# Side-chain replacements in a nanobody against a putative pre-16S rRNA nuclease

The starting design was a nanobody modelled against a putative pre-16S rRNA nuclease from an Acidimicrobiaceae bacterium. All structures and outcomes here were computed, and none was measured.

Target sequence: MRTVALDMGDKRIGIAVSDSNGLLAVPSRVFKRGSDRLGDLRKLASELAEYDAMTVVVGLPLSLSGEIGPKAMMVLEEIELLRAELPNLAVVTHDERMSTISASRALFDAGRSSRSLRQVVDASSAAIILQSWLDANRN

Starting nanobody: QVQLVESGGGLVQAGGSLRLSCAASGFSLSNSFVAWYRQAPGKEREWVAAIYPIGGLIKYADSVKGRFTISRDNAKNTVYLQMNSLKPEDTAVYYCYVFNEDKYWGQGTQVTVSA

This is the structural model for those sequences.
Amino acid sequence: MRTVALDMGDKRIGIAVSDSNGLLAVPSRVFKRGSDRLGDLRKLASELAEYDAMTVVVGLPLSLSGEIGPKAMMVLEEIELLRAELPNLAVVTHDERMSTISASRALFDAGRSSRSLRQVVDASSAAIILQSWLDANRN
Amino acid sequence: QVQLVESGGGLVQAGGSLRLSCAASGFSLSNSFVAWYRQAPGKEREWVAAIYPIGGLIKYADSVKGRFTISRDNAKNTVYLQMNSLKPEDTAVYYCYVFNEDKYWGQGTQVTVSA
């Protein structure tokens, strides 16, 4: 059983996938956004179908107090569009405050400067989200 | 041009230690996701240890926790797997897997643990 996770960034969407018996989250690739939001999400949905997954976990960037701000609202809108394109997949959210993603991003931002590094960061951020979800759902 | 070279495998008696190395050229391992996998004869390849580029997160398979340590040496652009208290069931070909822009596998290094 495979689980895929998304880090829905402004310019790029990081993609990670579960490995082995759902114990390790592995970074997979980055989807680059263009100027056509709906077209991008349709292409993303097509790429997600290639993973043969039953579940897609989307990071939800709530405020520290748990409120839905503009970024979280945009992610929720895009989740609904993905659900329409992927009716056979369970698309669920995972609260990013339940992971080390914020601390990890802060440490990483301090040192990064390259395009290849940004791609690795985005896919690895999706893997951090996925790992947190896997750990929470496997006890 | 990207190259991964694993080394450090060999024959060791149970209870012994080995240190595997995965050296990269053509990119920085400090900015990469690196994992060790192993495959024993007649079995599927399985994950052993992983080190993430962000936050320095490290994960181990339950079967090796407390015995194996993954580490990174940025000066040598190398990731290590220190394997202590080796058991016969650790016998396998060990592979280095790297994600950086693309996915890369090493050719493998044999580890054999005799009773």

Numbering is sequential along each chain, without an antibody scheme. The nanobody's F33, Y97 and F99 lay along the target strand spanning A25 to S28, while CDR2 rested against neighboring helices. Its W47 and A50 covered the target's loop residue L24, and K59 formed a salt bridge with target D135.

## Step 1: N100Y

N100Y left predicted binding essentially unchanged. In CDR3, tyrosine leaned on target V120 just as asparagine had. New hydrogen bonds elsewhere, from binder W47 to target D19 and binder Y52 to target Q131, brought no net advantage, so N100 stayed.

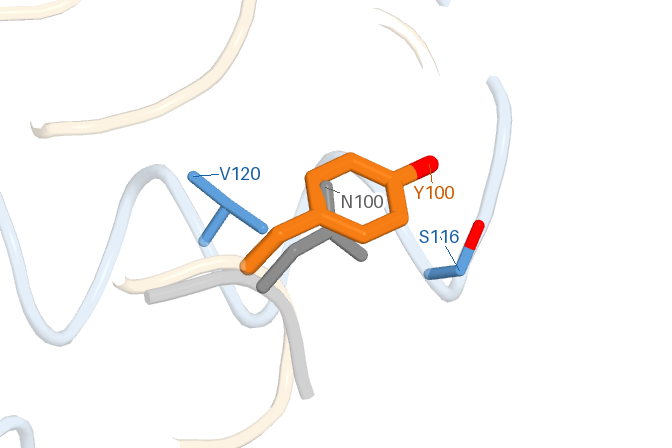
N100Y beside target S116 and V120, with the old side chain gray, the new one orange and target residues blue. Throughout, dashed lines are the polar contacts of just the one model drawn; the text counts only contacts that most of the models share.

## Step 2: I54G/F99L/E101T

I54G/F99L/E101T was predicted to diminish binding and was set aside. In CDR2, I54 had nestled among helical target residues including F108, V121 and I128. In CDR3, F99 had covered target P27, S28 and A123, and E101 had touched target S116. The variant could not be placed reliably, and the replacements' separate effects were unclear.

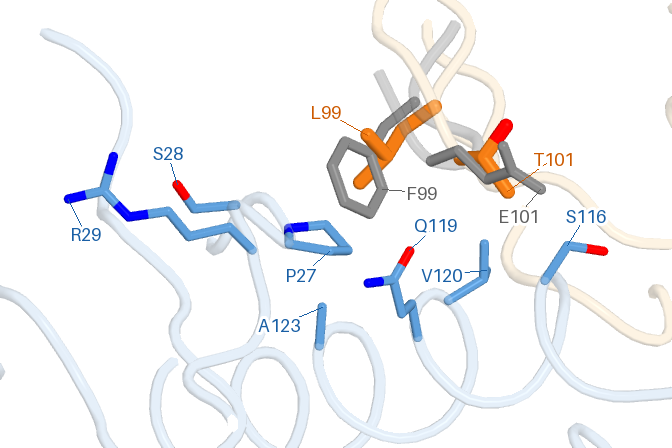
F99L and E101T near target P27, S28, S116 and A123.

## Step 3: F33Y/Y52M/P53I

The predicted effect of F33Y/Y52M/P53I was strongly negative. Originally, F33 in CDR1 had rested on target V26 and P27. In CDR2, Y52 had hydrogen-bonded to the backbone of target A25, and P53 had met target V120 and S124. Losing a ring, losing proline's rigidity or burying a hydroxyl could each have contributed. No dependable complex emerged, and the starting design remained.

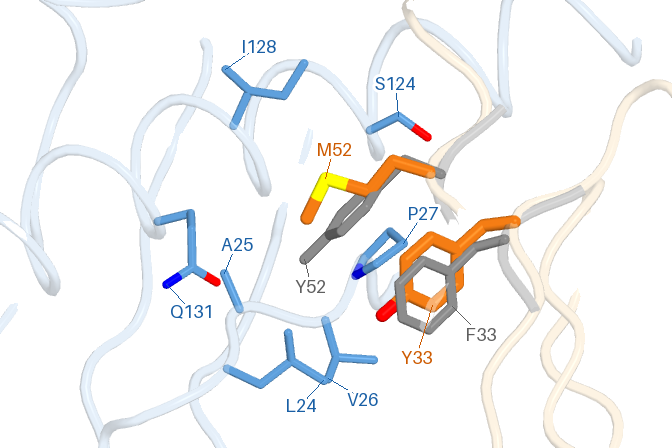
F33Y and Y52M near target A25, V26, P27 and I128.

## Step 4: F99L

On its own, F99L was predicted to diminish binding, and it was dropped. Leucine is hydrophobic but lacks the flat face that phenylalanine had laid across target P27, S28 and A123. Shape probably mattered, although the variant's placement was too uncertain to show how.

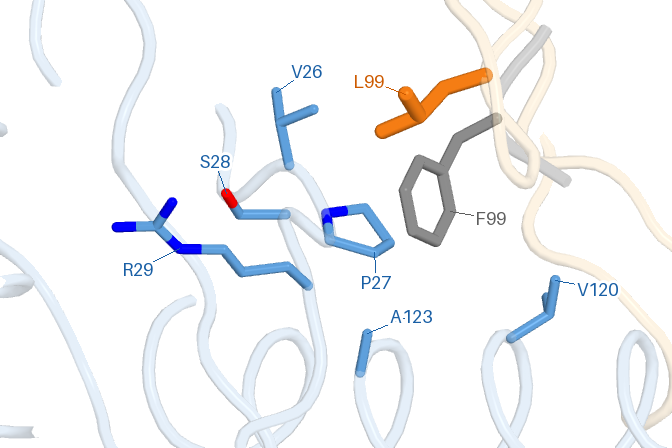
F99L beside target P27, S28 and A123.

## Step 5: F33N

F33N sharply diminished predicted binding. Target V26 and P27 offer nonpolar side chains that suit an aromatic ring, and a small, polar asparagine would probably cover them poorly. With no credible binding arrangement for the variant, F33 was retained.

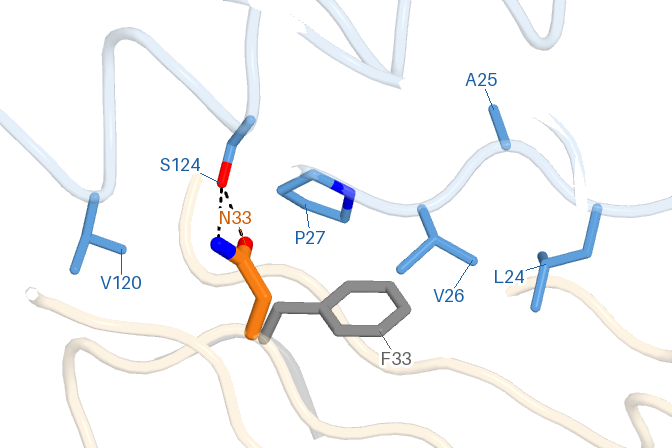
F33N beside target V26 and P27.

## Step 6: A50I

For A50I, the predicted effect was heavily negative. The alanine's methyl group, in CDR2, had sat directly against target L24, so branched isoleucine may have had no room. The modelled complex was too unreliable to confirm a clash, and alanine stayed.

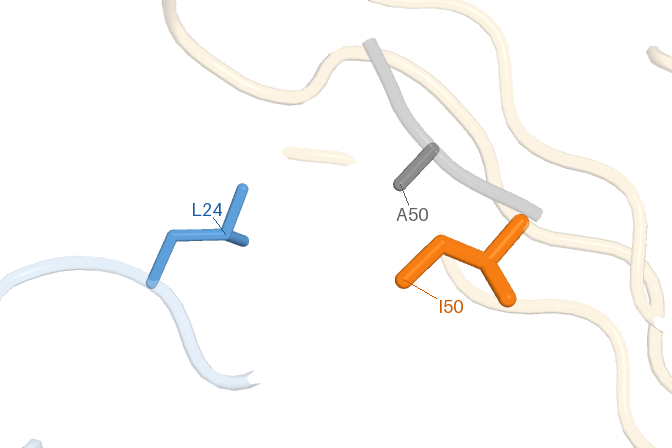
A50I next to target L24.

## Step 7: Y52I

Y52I was predicted to diminish binding and was not kept. Tyrosine had lain against target I128 while reaching the backbone of A25. Shorter, nonaromatic isoleucine probably could not span that surface, though its own contacts were unresolved.

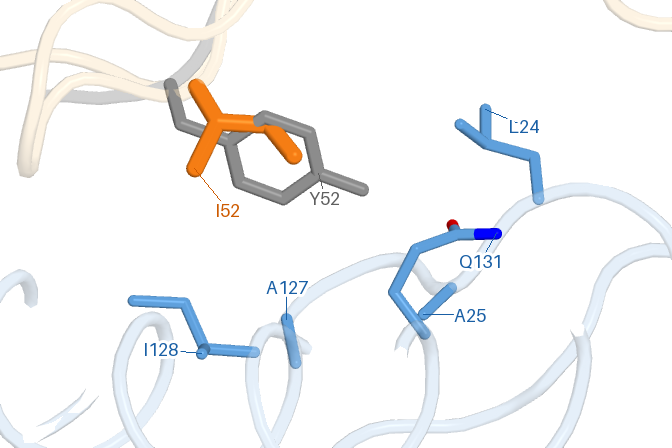
Y52I near target A25, I128 and Q131.

## Step 8: Y52R/Y97D/F99Q

Y52R/Y97D/F99Q had a negative predicted effect. The binder's rings had covered target I128, V26 and P27, respectively, and charged or polar replacements plausibly suited those nonpolar partners less well. The variant found no trustworthy position, no single replacement could be blamed, and the starting design was still the best so far.

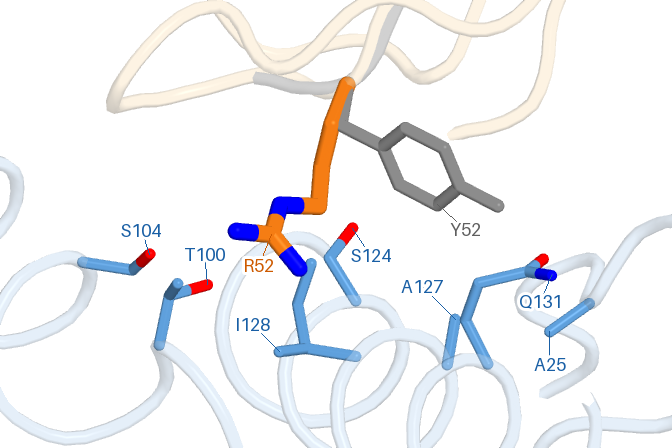
Y52R, with the variant laid onto the earlier design's pose, near target A25, S124, I128 and Q131.

## Step 9: S32R

S32R was predicted to boost binding and was carried forward. In CDR1, serine had only grazed target V120, and the longer arginine brushed both L117 and V120. Elsewhere, binder W47 and Y52 gained hydrogen bonds to target D19 and Q131, while binder N100 left V120. Those same bonds had appeared without benefit in step 1, so the contacts did not clearly explain the gain.

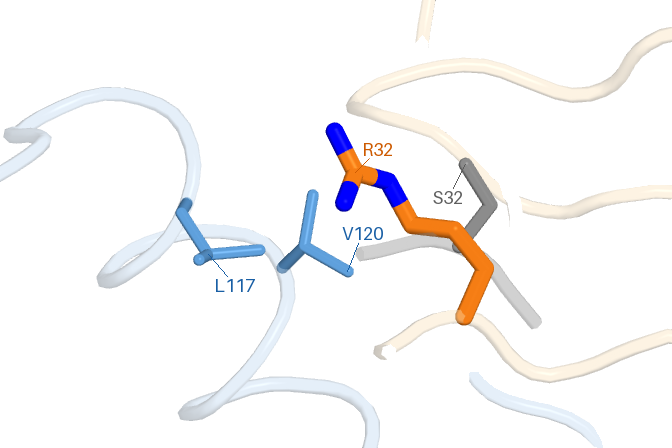
S32R beside target L117 and V120.

## Step 10: F99M

Added to the S32R design, F99M greatly diminished predicted binding and was discarded. Phenylalanine had by then been touching target V120 as well as P27, S28 and A123. Flexible methionine gave no convincing complex, suggesting, as leucine had, that hydrophobicity without a ring was insufficient.

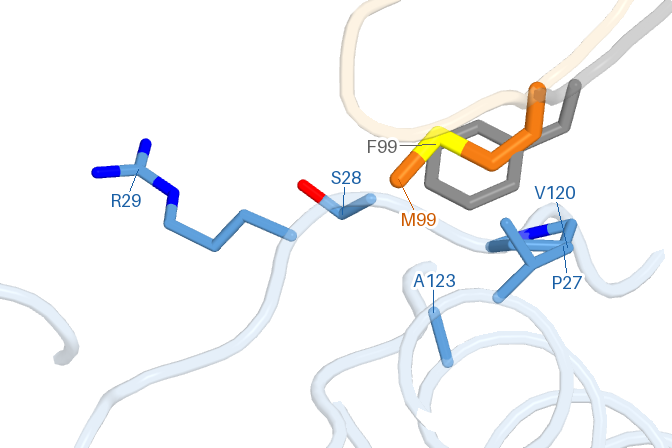
F99M near target P27, S28, V120 and A123.

## Step 11: I54L

The predicted effect of I54L was positive, making S32R/I54L the best design so far. In the S32R design, the binder's isoleucine had lain against target L107 and F108. Leucine kept F108 and exchanged L107 for target I101 and V121. Branching farther from the backbone may have let it fit better between the helices.

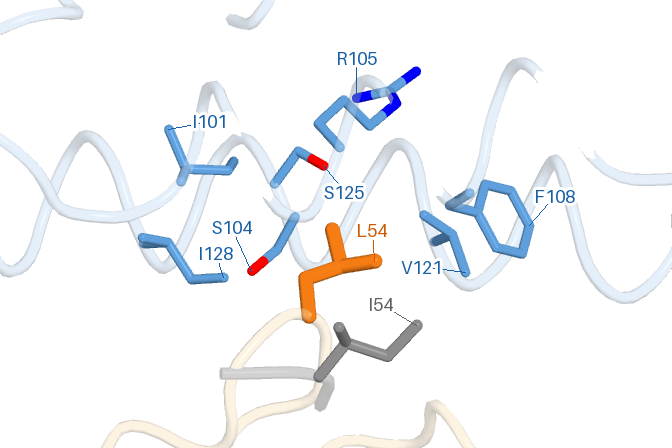
I54L among target I101, F108 and V121.

## Step 12: N31Y/Y52F/F99Y

N31Y/Y52F/F99Y was about neutral for predicted binding and was not adopted. In CDR1, Y31 settled on target F108 and L117, which asparagine had only skimmed. F52 stayed against target L24, A127 and I128 but, lacking a hydroxyl, lost the hydrogen bonds to A25 and Q131. Y99 kept phenylalanine's partners.

Elsewhere, binder F33 gained target L24, binder L54 traded target V121 for L107, and binder E101 lost its hydrogen bond to target S116. Gains and losses may have cancelled.

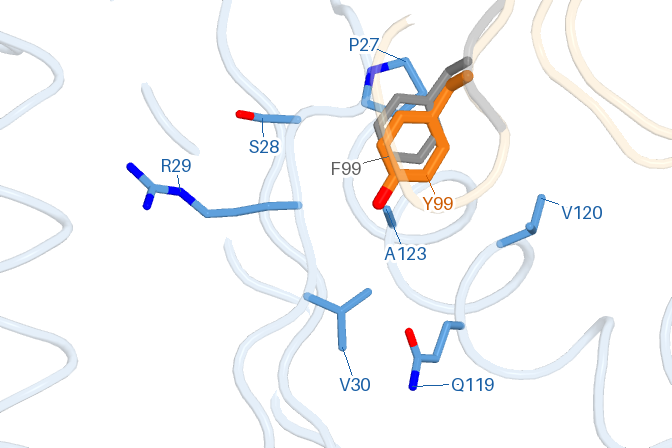
F99Y near target P27, S28, V120 and A123.

## Step 13: R32L/F33N/L54Q

R32L/F33N/L54Q was predicted to diminish binding severely and was abandoned. The original side chains had contacted target V120, the V26 and P27 pair, and the hydrophobic patch around F108, respectively. The variant's contacts could not be established. Given step 5, F33N may have been enough to cause the loss, leaving the other replacements' effects unknown.

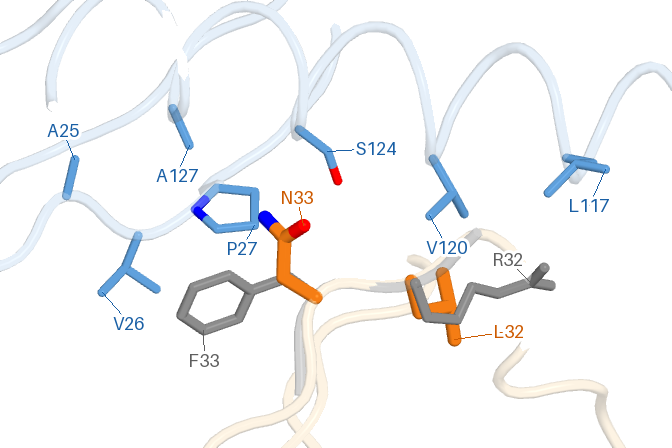
F33N and R32L, with the variant laid onto the earlier design's pose, near target V26, P27, L117 and V120.

## Step 14: S28T/N31Y/F99Y

S28T/N31Y/F99Y boosted predicted binding, and all three replacements joined S32R/I54L. The binder's position 28, in CDR1, made no lasting target contact as serine or threonine. Y31 again lay on target F108 and L117, and Y99 preserved the old ring's contacts. Binder L54 gained target S104, while binder R32 eased off target V120.

Unlike step 12, this variant kept Y52, hinting that its hydroxyl helped. S28T also differed, however, so no single replacement earned the credit.

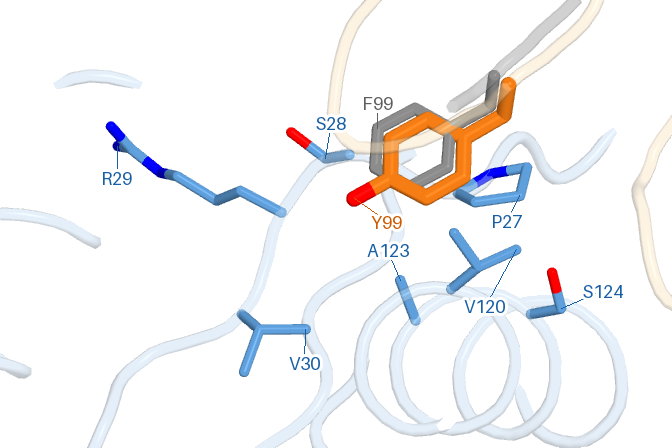
F99Y against target P27, S28, V120 and A123.

## Step 15: Y31M

Y31M had a positive predicted effect and was kept. Methionine rested on target F108 and L117, just as tyrosine had, so the contacts alone did not explain the improvement. Its flexible, nonpolar chain may have followed that surface more closely.

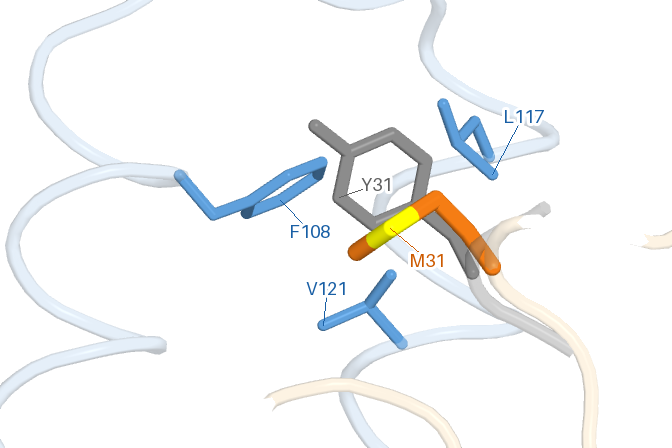
Y31M beside target F108, L117 and V121.

## The resulting design

The best design overall carried S28T/N31M/S32R/I54L/F99Y. It was predicted to bind far better than the start, and its interface was modelled with confidence. Binder R32 again rested on target V120, while L54 now lay against target S104 and I128.

Final nanobody: QVQLVESGGGLVQAGGSLRLSCAASGFTLSMRFVAWYRQAPGKEREWVAAIYPLGGLIKYADSVKGRFTISRDNAKNTVYLQMNSLKPEDTAVYYCYVYNEDKYWGQGTQVTVSA

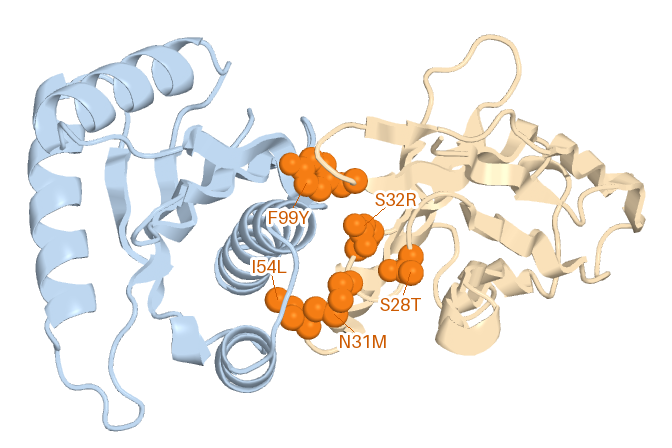
The final complex, with the target pale blue, the binder pale orange and side chains that differ from the start as orange spheres.

## What this target wants from a binder

The predictions favored aromatic rings along the target's strand: binder F33 over V26 and P27, and phenylalanine or tyrosine at binder position 99 over P27, S28, V120 and A123. They also favored a ring at binder position 52, possibly best as tyrosine bonding to target A25 and Q131, and small A50 against target L24.

Against the helices, the preferred binder residues were methionine at 31, arginine at 32 and leucine at 54. Binder W47 and the salt bridge from binder K59 to target D135 persisted but were never tested. The predictions argued against replacing the rings at 33, 52 and 99 with nonaromatic side chains, even hydrophobic ones at 52 and 99, and against adding bulk at 50.